Mutating a minibinder against a clam ADP-ribosyl cyclase-like protein

The surface covered by the binder included a largely hydrophobic helix near the target's N-terminus, a stretch near its C-terminus, and a patch of mixed aromatic and charged residues. The target was ADP-ribosyl cyclase/cyclic ADP-ribose hydrolase-like isoform X1 from Veneridae, and the binder had 66 residues, arranged as two helices and a short tail. All structures and binding changes came from a computational model assessing predicted interfaces, and none was measured.

Target sequence: MVDMDSYYWKRLAVVAMVCFLYICTTESAPGTTLNINRIFLGRCLEYQELTKGTLIQPVKVNCTELWSVFAKAWIHKDPRSIVPSDFDEFFDTAKQTDLPKDKILLWSGTYGIAHEYSNQGRRYVTLEDSLIGYLVNGLTWCGMVCSKCDGINYVECPEFSDLPREANQAFWGGASRTFARTSSGMVRLMVSGTNENRQAYSKESYFGQFELPSLSSDVHLQVILVNFLDKIPLERCNTGSLVALQKDVESRGLSYSCTENPLDVLHLMCVSDPSATKCEIDRPTDVLSAPPSLPDVLSGRVRQRNELQDDFRVE

Starting binder sequence: SYSEDIQALMRVLRYLIYLGKQDLKRRRARGEEETKATKDLREIVRLFKAMLEVLEPMFEKEPNRR

Structure prediction before any mutation:
Amino acid sequence: MVDMDSYYWKRLAVVAMVCFLYICTTESAPGTTLNINRIFLGRCLEYQELTKGTLIQPVKVNCTELWSVFAKAWIHKDPRSIVPSDFDEFFDTAKQTDLPKDKILLWSGTYGIAHEYSNQGRRYVTLEDSLIGYLVNGLTWCGMVCSKCDGINYVECPEFSDLPREANQAFWGGASRTFARTSSGMVRLMVSGTNENRQAYSKESYFGQFELPSLSSDVHLQVILVNFLDKIPLERCNTGSLVALQKDVESRGLSYSCTENPLDVLHLMCVSDPSATKCEIDRPTDVLSAPPSLPDVLSGRVRQRNELQDDFRVE
Amino acid sequence: SYSEDIQALMRVLRYLIYLGKQDLKRRRARGEEETKATKDLREIVRLFKAMLEVLEPMFEKEPNRR
Repeated sequence: MVDMDSYYWKRLAVVAMVCFLYICTTESAPGTTLNINRIFLGRCLEYQELTKGTLIQPVKVNCTELWSVFAKAWIHKDPRSIVPSDFDEFFDTAKQTDLPKDKILLWSGTYGIAHEYSNQGRRYVTLEDSLIGYLVNGLTWCGMVCSKCDGINYVECPEFSDLPREANQAFWGGASRTFARTSSGMVRLMVSGTNENRQAYSKESYFGQFELPSLSSDVHLQVILVNFLDKIPLERCNTGSLVALQKDVESRGLSYSCTENPLDVLHLMCVSDPSATKCEIDRPTDVLSAPPSLPDVLSGRVRQRNELQDDFRVE
Repeated sequence: SYSEDIQALMRVLRYLIYLGKQDLKRRRARGEEETKATKDLREIVRLFKAMLEVLEPMFEKEPNRR
């Protein structure tokens, strides 16, 4: 513990602003990710080791063949002409049909906290923890029609909003559908009730369009409503879009439950935002808190926005 | 990657906001709420929060969003 004077706070603000401006002026490459085939192959080989110690069973695939099937879907093609079926062979080749029962985590509008919660497949399994998602997550790709080139556009890919909806959603829509079809038992859906720009549930989300319709009728959908601690709750489990969600889930014959900020998710948020009132430990007197013992922080866990932790631990 | 960089900055900003809020709480307890240093810190915390609000949509626009 140290009270920082105004000088150190101002220096921290300047450094944060420089980093922020760097990120805001440095965009993702406008074209296909450089060396995408090498990255894909490296991820494919690495994945076979990364599943050790996770809920995911070892995968045996021919990584060169898998790249070929993936690349065939888009290389030498106009990105506006891509359709979902272009990726069918890739999805069939890469899909994992032995994902663990009761451990699938779907998410909508909660990317960051969902992936902290899944803990890279150690606690739950997201699409991005599966082979399909792991191979391409965070990559950009688009093809071009040309006779004397490799068929890859490294210069400029269309913005998602500039593509026909079918082309825009071809890969991740198909991946989402494939992942949901292989899910079984209790399936969790993490959504947020504190986003002013987005409902927790939308029929137009990838969950609404591709995952919900693809879940088998014996699934129990357990909704985890994340209401971030530094934001005003706009929805509860029995209000707003969650009412529509329950209706849509039950109309498909699925069983449904919803919990706002279940304890394990609350603890995860508290590690990131320990000063929130809901994270204060119960005390009989109003005295200064003792310094916390080395709580588990950044190096062992990923933090989410809207949460602060009590301190940083030393590695 | 660009997505990892955004996530890392957001994580740092959340921590700095926490430290700032705790420092403001200590300054309030010492009766220093109206000092220039405390007012400056309050504005710095607001700045960090504003940065997070800009970064959240940028992070959600990555191709792996659902």

Variant 1 put alanine in place of Leu13, proline in place of Arg14 and arginine in place of Asp23, all in the binder's first helix. It ranked far worse than the start, which remained the current lead. Asp23 had hydrogen-bonded to the target's Trp9 despite the nearby negative charge of target Asp3, while the other two had contributed little contact. The model could not place the variant reliably. Proline may have disrupted the helix, but its effect was not isolated.

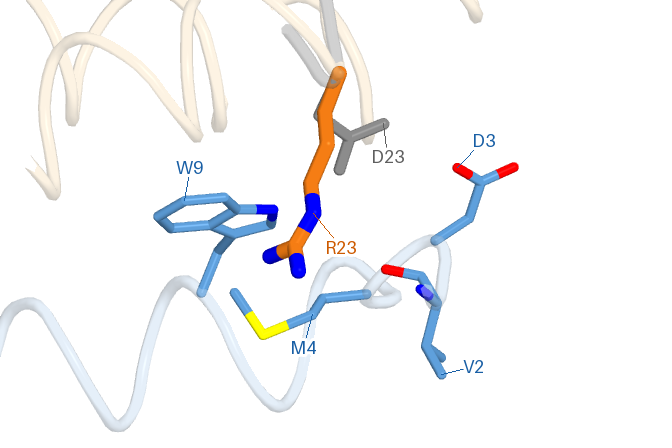
Arginine (orange) in place of Asp23 (gray), overlaid on the earlier pose, with target Val2, Asp3, Met4 and Trp9 in blue. Throughout, dashed lines are the polar contacts of just the one model drawn; the text follows the consensus of the predictions, so the two can differ.

Variant 2, with asparagine in place of Pro63 at the end of the second helix, ranked better and became the current lead. Proline had rested against target Phe160, its backbone hydrogen-bonded to target Trp172. The binder shifted, and asparagine lay against target Tyr111. Removing proline's backbone constraint may have let the tail settle more favorably.

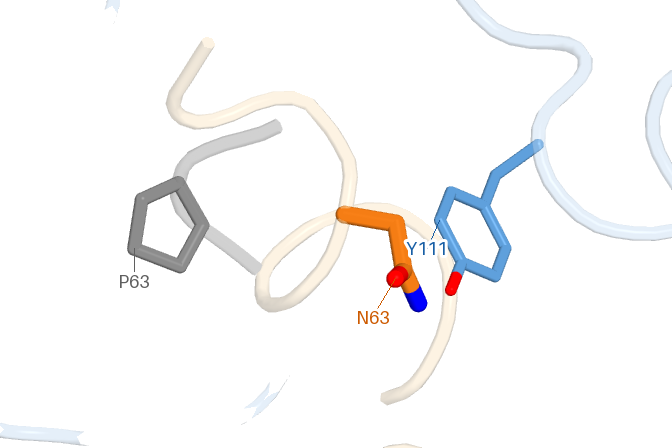
Asparagine in place of Pro63 beside target Tyr111, with the old binder overlaid on the new pose.

Variant 3 carried tyrosine in place of both Arg11 and Arg66, and predicted binding was about unchanged. The arginines' respective salt bridges to target Glu116 and Glu128 disappeared. In a shifted pose, Tyr11 met target Leu308 and Tyr66 stayed against target Tyr206. The binder's Arg65 took over the bridge to Glu128, which may have offset the losses.

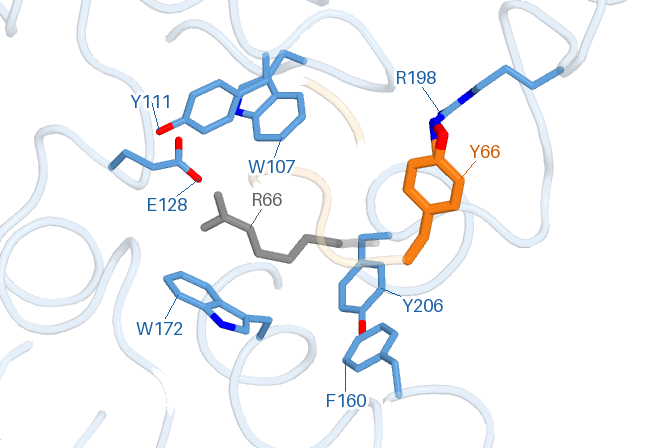
Tyrosine in place of Arg66, with target residues including Trp107, Glu128, Trp172 and Tyr206.

Variant 4 had glutamine in place of Glu60 and ranked level with the current lead. A hydrogen bond from this second-helix position to target Asn195 gave way to glancing contact with target Gly109 and Asn195. Neither that bond nor the charge appeared important here.

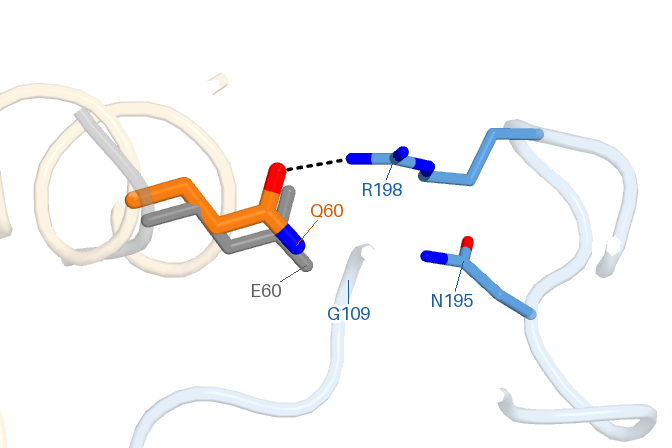
Glutamine in place of Glu60 near target Gly109, Asn195 and Arg198, with the old binder overlaid on the new pose.

Variant 5 combined leucine in place of Tyr15 with glutamine in place of both Glu34 and Met51. By the model, it was about as likely to bind. Leu15 exchanged tyrosine's contacts with target Pro292, Leu294 and Val297 for Leu298. Gln51 kept target Phe20 but lost Ala16 and Met17, and binder loop position 34 stayed off the interface. New packing between binder Leu16 and target Leu12 may have compensated.

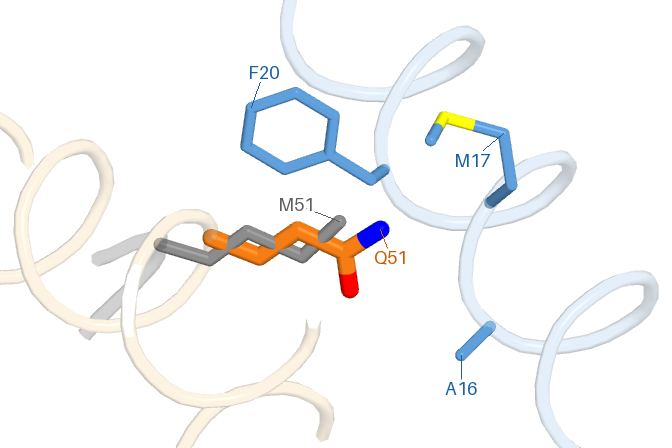
Glutamine in place of Met51, with target Ala16, Met17 and Phe20.

Variant 6 put tyrosine in place of both Arg11 and Arg65, and isoleucine in place of Tyr15. The modelled interaction held steady. Binder positions 11 and 15 lost their hold on the target, including Glu116 and Val297, while Tyr65 lay against target Phe160 as arginine had. Those first-helix contacts seemed dispensable.

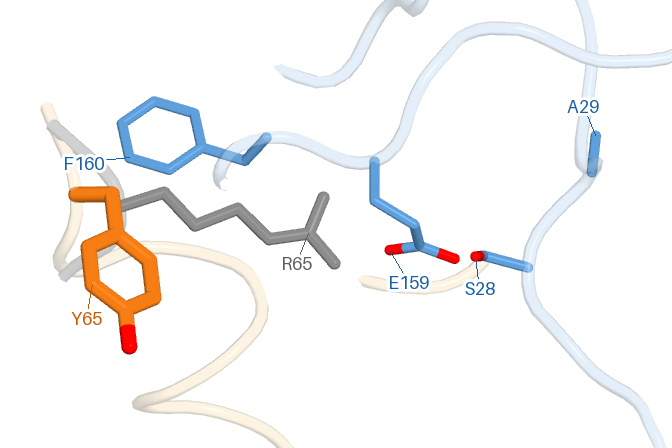
Tyrosine in place of Arg65, with target Ser28, Ala29, Glu159 and Phe160.

Variant 7, with lysine in place of Leu55 in the second helix, was a far poorer predicted binder. Leucine had sat against target Phe20, and the variant had no dependable placement. The likely reason was the cost of burying a charge against the target's hydrophobic helix, away from water.

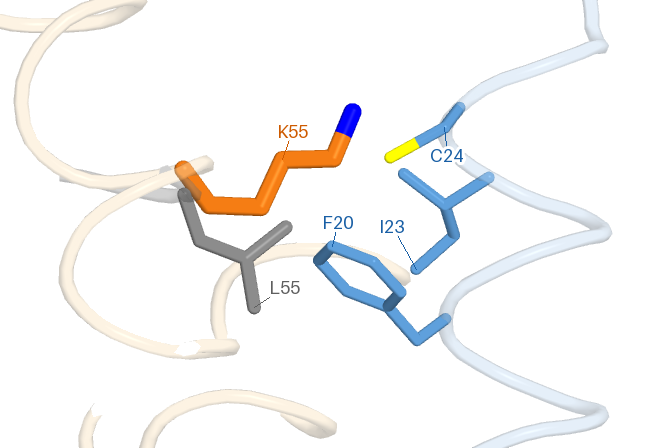
Lysine in place of Leu55, overlaid on the earlier pose, with target Phe20, Ile23 and Cys24.

Variant 8 introduced histidine in place of Tyr2, aspartate in place of Asn64 and valine in place of Arg66. The modelled interaction got stronger, and all three mutations joined Asn63 in the current lead. His2 gave up tyrosine's packing but hydrogen-bonded to the backbone of target Ile23 and Thr26. Asp64 turned a hydrogen bond with target Arg198 into a salt bridge. Val66 rested on target Ser205 and Tyr206, while binder Arg65 inherited the bridge to target Glu128. Better charge pairing in the tail was a plausible cause, though no mutation was tested alone.

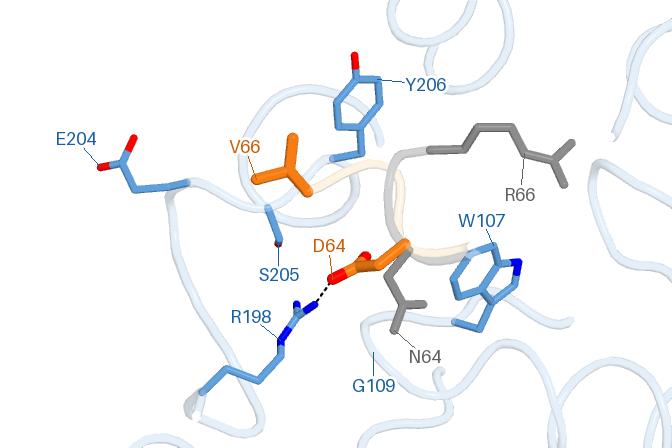
Valine in place of Arg66 and aspartate in place of Asn64 near target Arg198, Ser205 and Tyr206, with the old binder overlaid on the new pose.

Variant 9 placed lysine in place of Asp40, phenylalanine in place of Met51 and tyrosine in place of Glu60 along the second helix. It was much less likely to bind, by the model, which found no convincing arrangement. Asp40 had paired with target Lys10, Met51 had covered target Ala16, Met17 and Phe20, and Glu60 had bonded to the backbone of target Tyr111 and Gly112. Repulsion between lysines or crowding by the new rings could have been responsible.

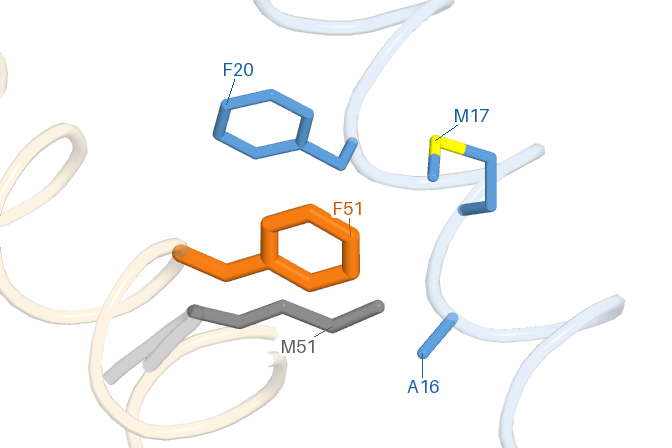
Phenylalanine in place of Met51, with target Ala16, Met17 and Phe20.

Variant 10 had glutamine in place of Asp40 and leucine in place of Arg65, and ranked far worse. The binder moved, and Gln40 hydrogen-bonded to target Ser6 instead of pairing with Lys10. Arg65 had bridged to target Glu128 amid Trp107, Trp172 and Tyr206, whereas leucine only met target Phe160 and Trp172. Arginine can both lie against aromatic rings and balance an acid, so its loss probably mattered, although this variant could not separate the mutations.

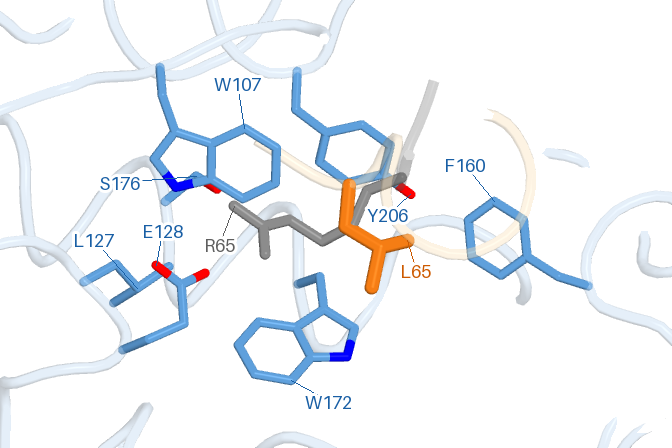
Leucine in place of Arg65, with target residues including Trp107, Glu128, Phe160, Trp172 and Tyr206.

Variant 11, with proline in place of Leu47, ranked about the same as the current lead. Contact with target Met17 vanished, binder Asp40 parted from target Lys10, and binder Ile44 left target Ala13. Binder Leu19 newly reached target Met1, but the contacts did not explain why a mid-helix proline was tolerated.

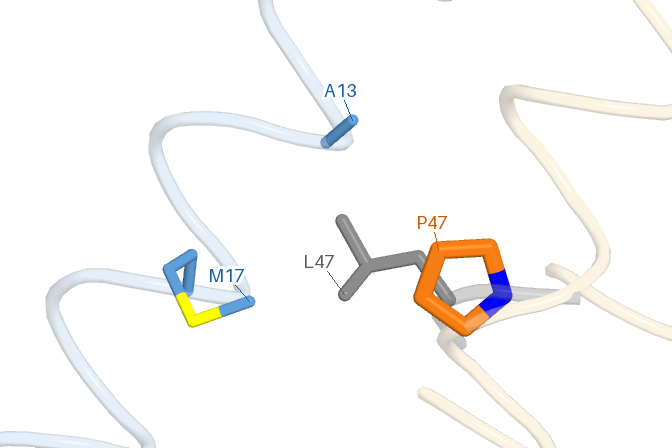
Proline in place of Leu47, with target Ala13 and Met17.

Variant 12 brought asparagine in place of Arg14, valine in place of Ile44 and methionine in place of Leu55. The modelled interaction got weaker. Asn14 traded a salt bridge with target Asp273 for a hydrogen bond to the backbone of target Ser272. The shorter Val44 kept target Ala13 but lost Trp9 and Lys10, while Met55 retained target Phe20 and added Ile23. Binder His2 also lost its hydrogen bonds. Together the losses apparently outweighed the added packing.

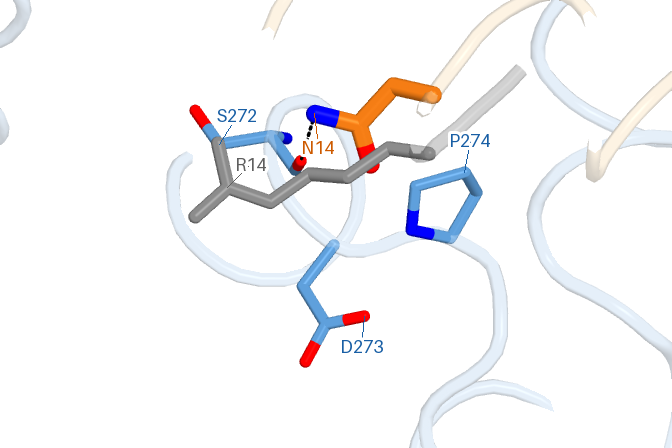
Asparagine in place of Arg14, with target Ser272, Asp273 and Pro274.

Variant 13 put threonine in place of Asp40 and left predicted binding essentially unchanged. The pose moved, and threonine still touched target Lys10 without a salt bridge. As in variant 11, that bridge seemed expendable, which pointed to the loss of binder Arg65 as the likelier problem in variant 10.

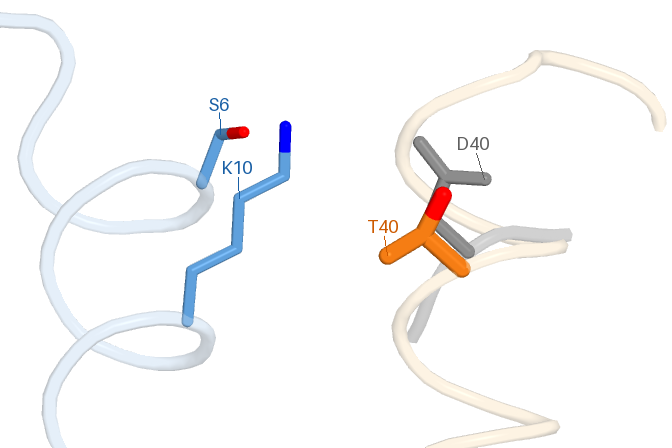
Threonine in place of Asp40, with target Ser6 and Lys10.

Variant 14, with lysine in place of Ile17 and glutamine in place of Met58, was a better predicted binder and became the current lead. Isoleucine had simply leaned on target Ser275. Lysine kept that contact, hydrogen-bonded to the serine and formed a salt bridge with target Asp273, and binder Tyr18 also reached Ser275. Met58 had only grazed target Ile23 and Cys24, and Gln58 made no lasting contact. Lysine's fit to this polar, acidic loop was the likelier source of the gain, though it was not isolated.

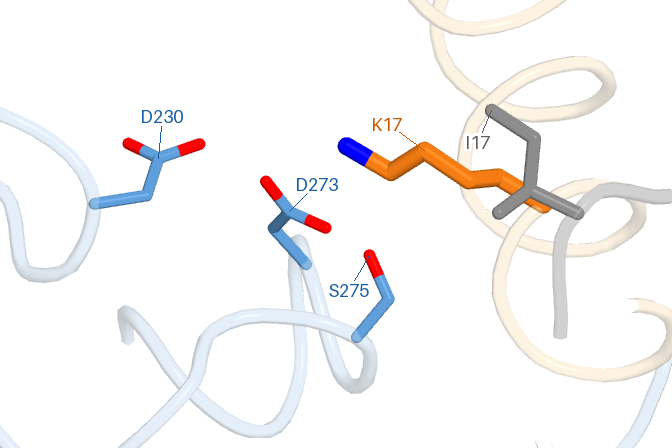
Lysine in place of Ile17, with target Asp230, Asp273 and Ser275.

Variant 15 had leucine in place of Val12 in the first helix, and its ranking hardly moved. Valine had brushed target Val297 and Leu298, and leucine added only an equally faint touch on Leu294. The extra carbon apparently buried little more surface.

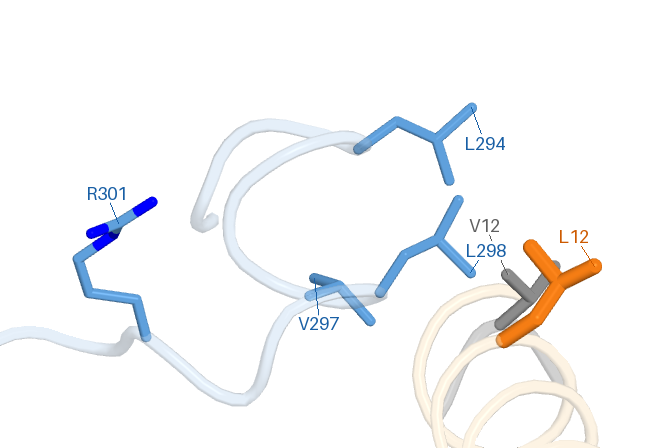
Leucine in place of Val12, with target Leu294, Val297, Leu298 and Arg301.

Variant 16 carried proline in place of Arg11, and the modelled interaction got far weaker. Arginine had lain against target Val297 and Gly300, and the variant could not be positioned with confidence. Since tyrosine had been tolerated here in variants 3 and 6, distortion of the first helix was a more likely cause than loss of the arginine side chain.

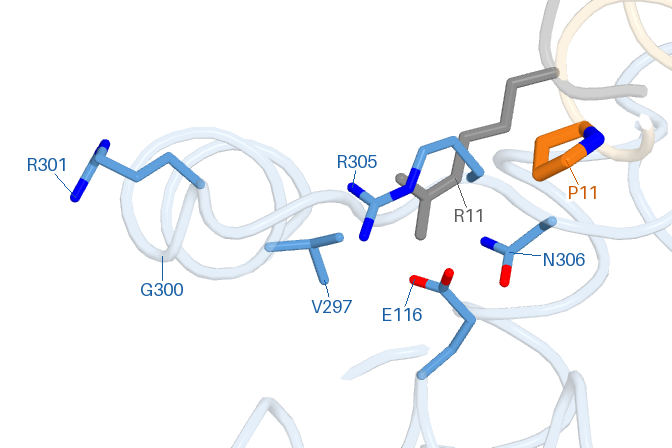
Proline in place of Arg11, with target residues including Glu116, Val297 and Gly300.

Variant 14 was the best design overall and ranked far better than the start. It carried forward His2, Lys17, Gln58, Asn63, Asp64 and Val66.

Final binder sequence: SHSEDIQALMRVLRYLKYLGKQDLKRRRARGEEETKATKDLREIVRLFKAMLEVLEPQFEKENDRV

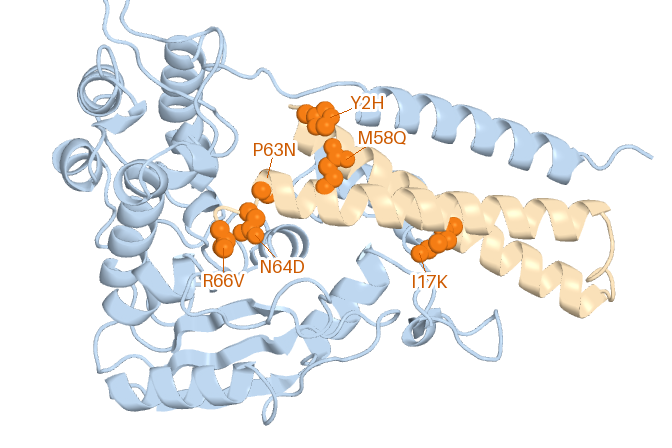
The whole final complex, with the target pale blue, the binder pale orange and side chains that differ from the start as orange spheres.

The predictions favored a hydrophobic binder face along the target's N-terminal helix. Binder Leu19, Leu41, Ile44 and Phe48 gathered around target Trp9, and binder Leu9, Met51, Val54 and Leu55 around target Phe20, although most of these were never varied. Elsewhere they favored complementary charges: long basic side chains at binder positions 14 and 17 near target Asp273, an acid at 64 for target Arg198, and arginine at 65 for target Glu128 and its aromatic neighbors. Asparagine suited binder position 63 better than proline, while positions 12, 15 and 47 accepted the changes tried, and 40 did not need its negative charge.

The clearest things to avoid in the binder were lysine at 55, against the hydrophobic helix, and proline at 11. Proline at 14, lysine at 40, a shorter side chain at 44, aromatic rings at 51 or 60, and leaving target Glu128 without an arginine partner were also suspect, but only on the evidence of combined mutations.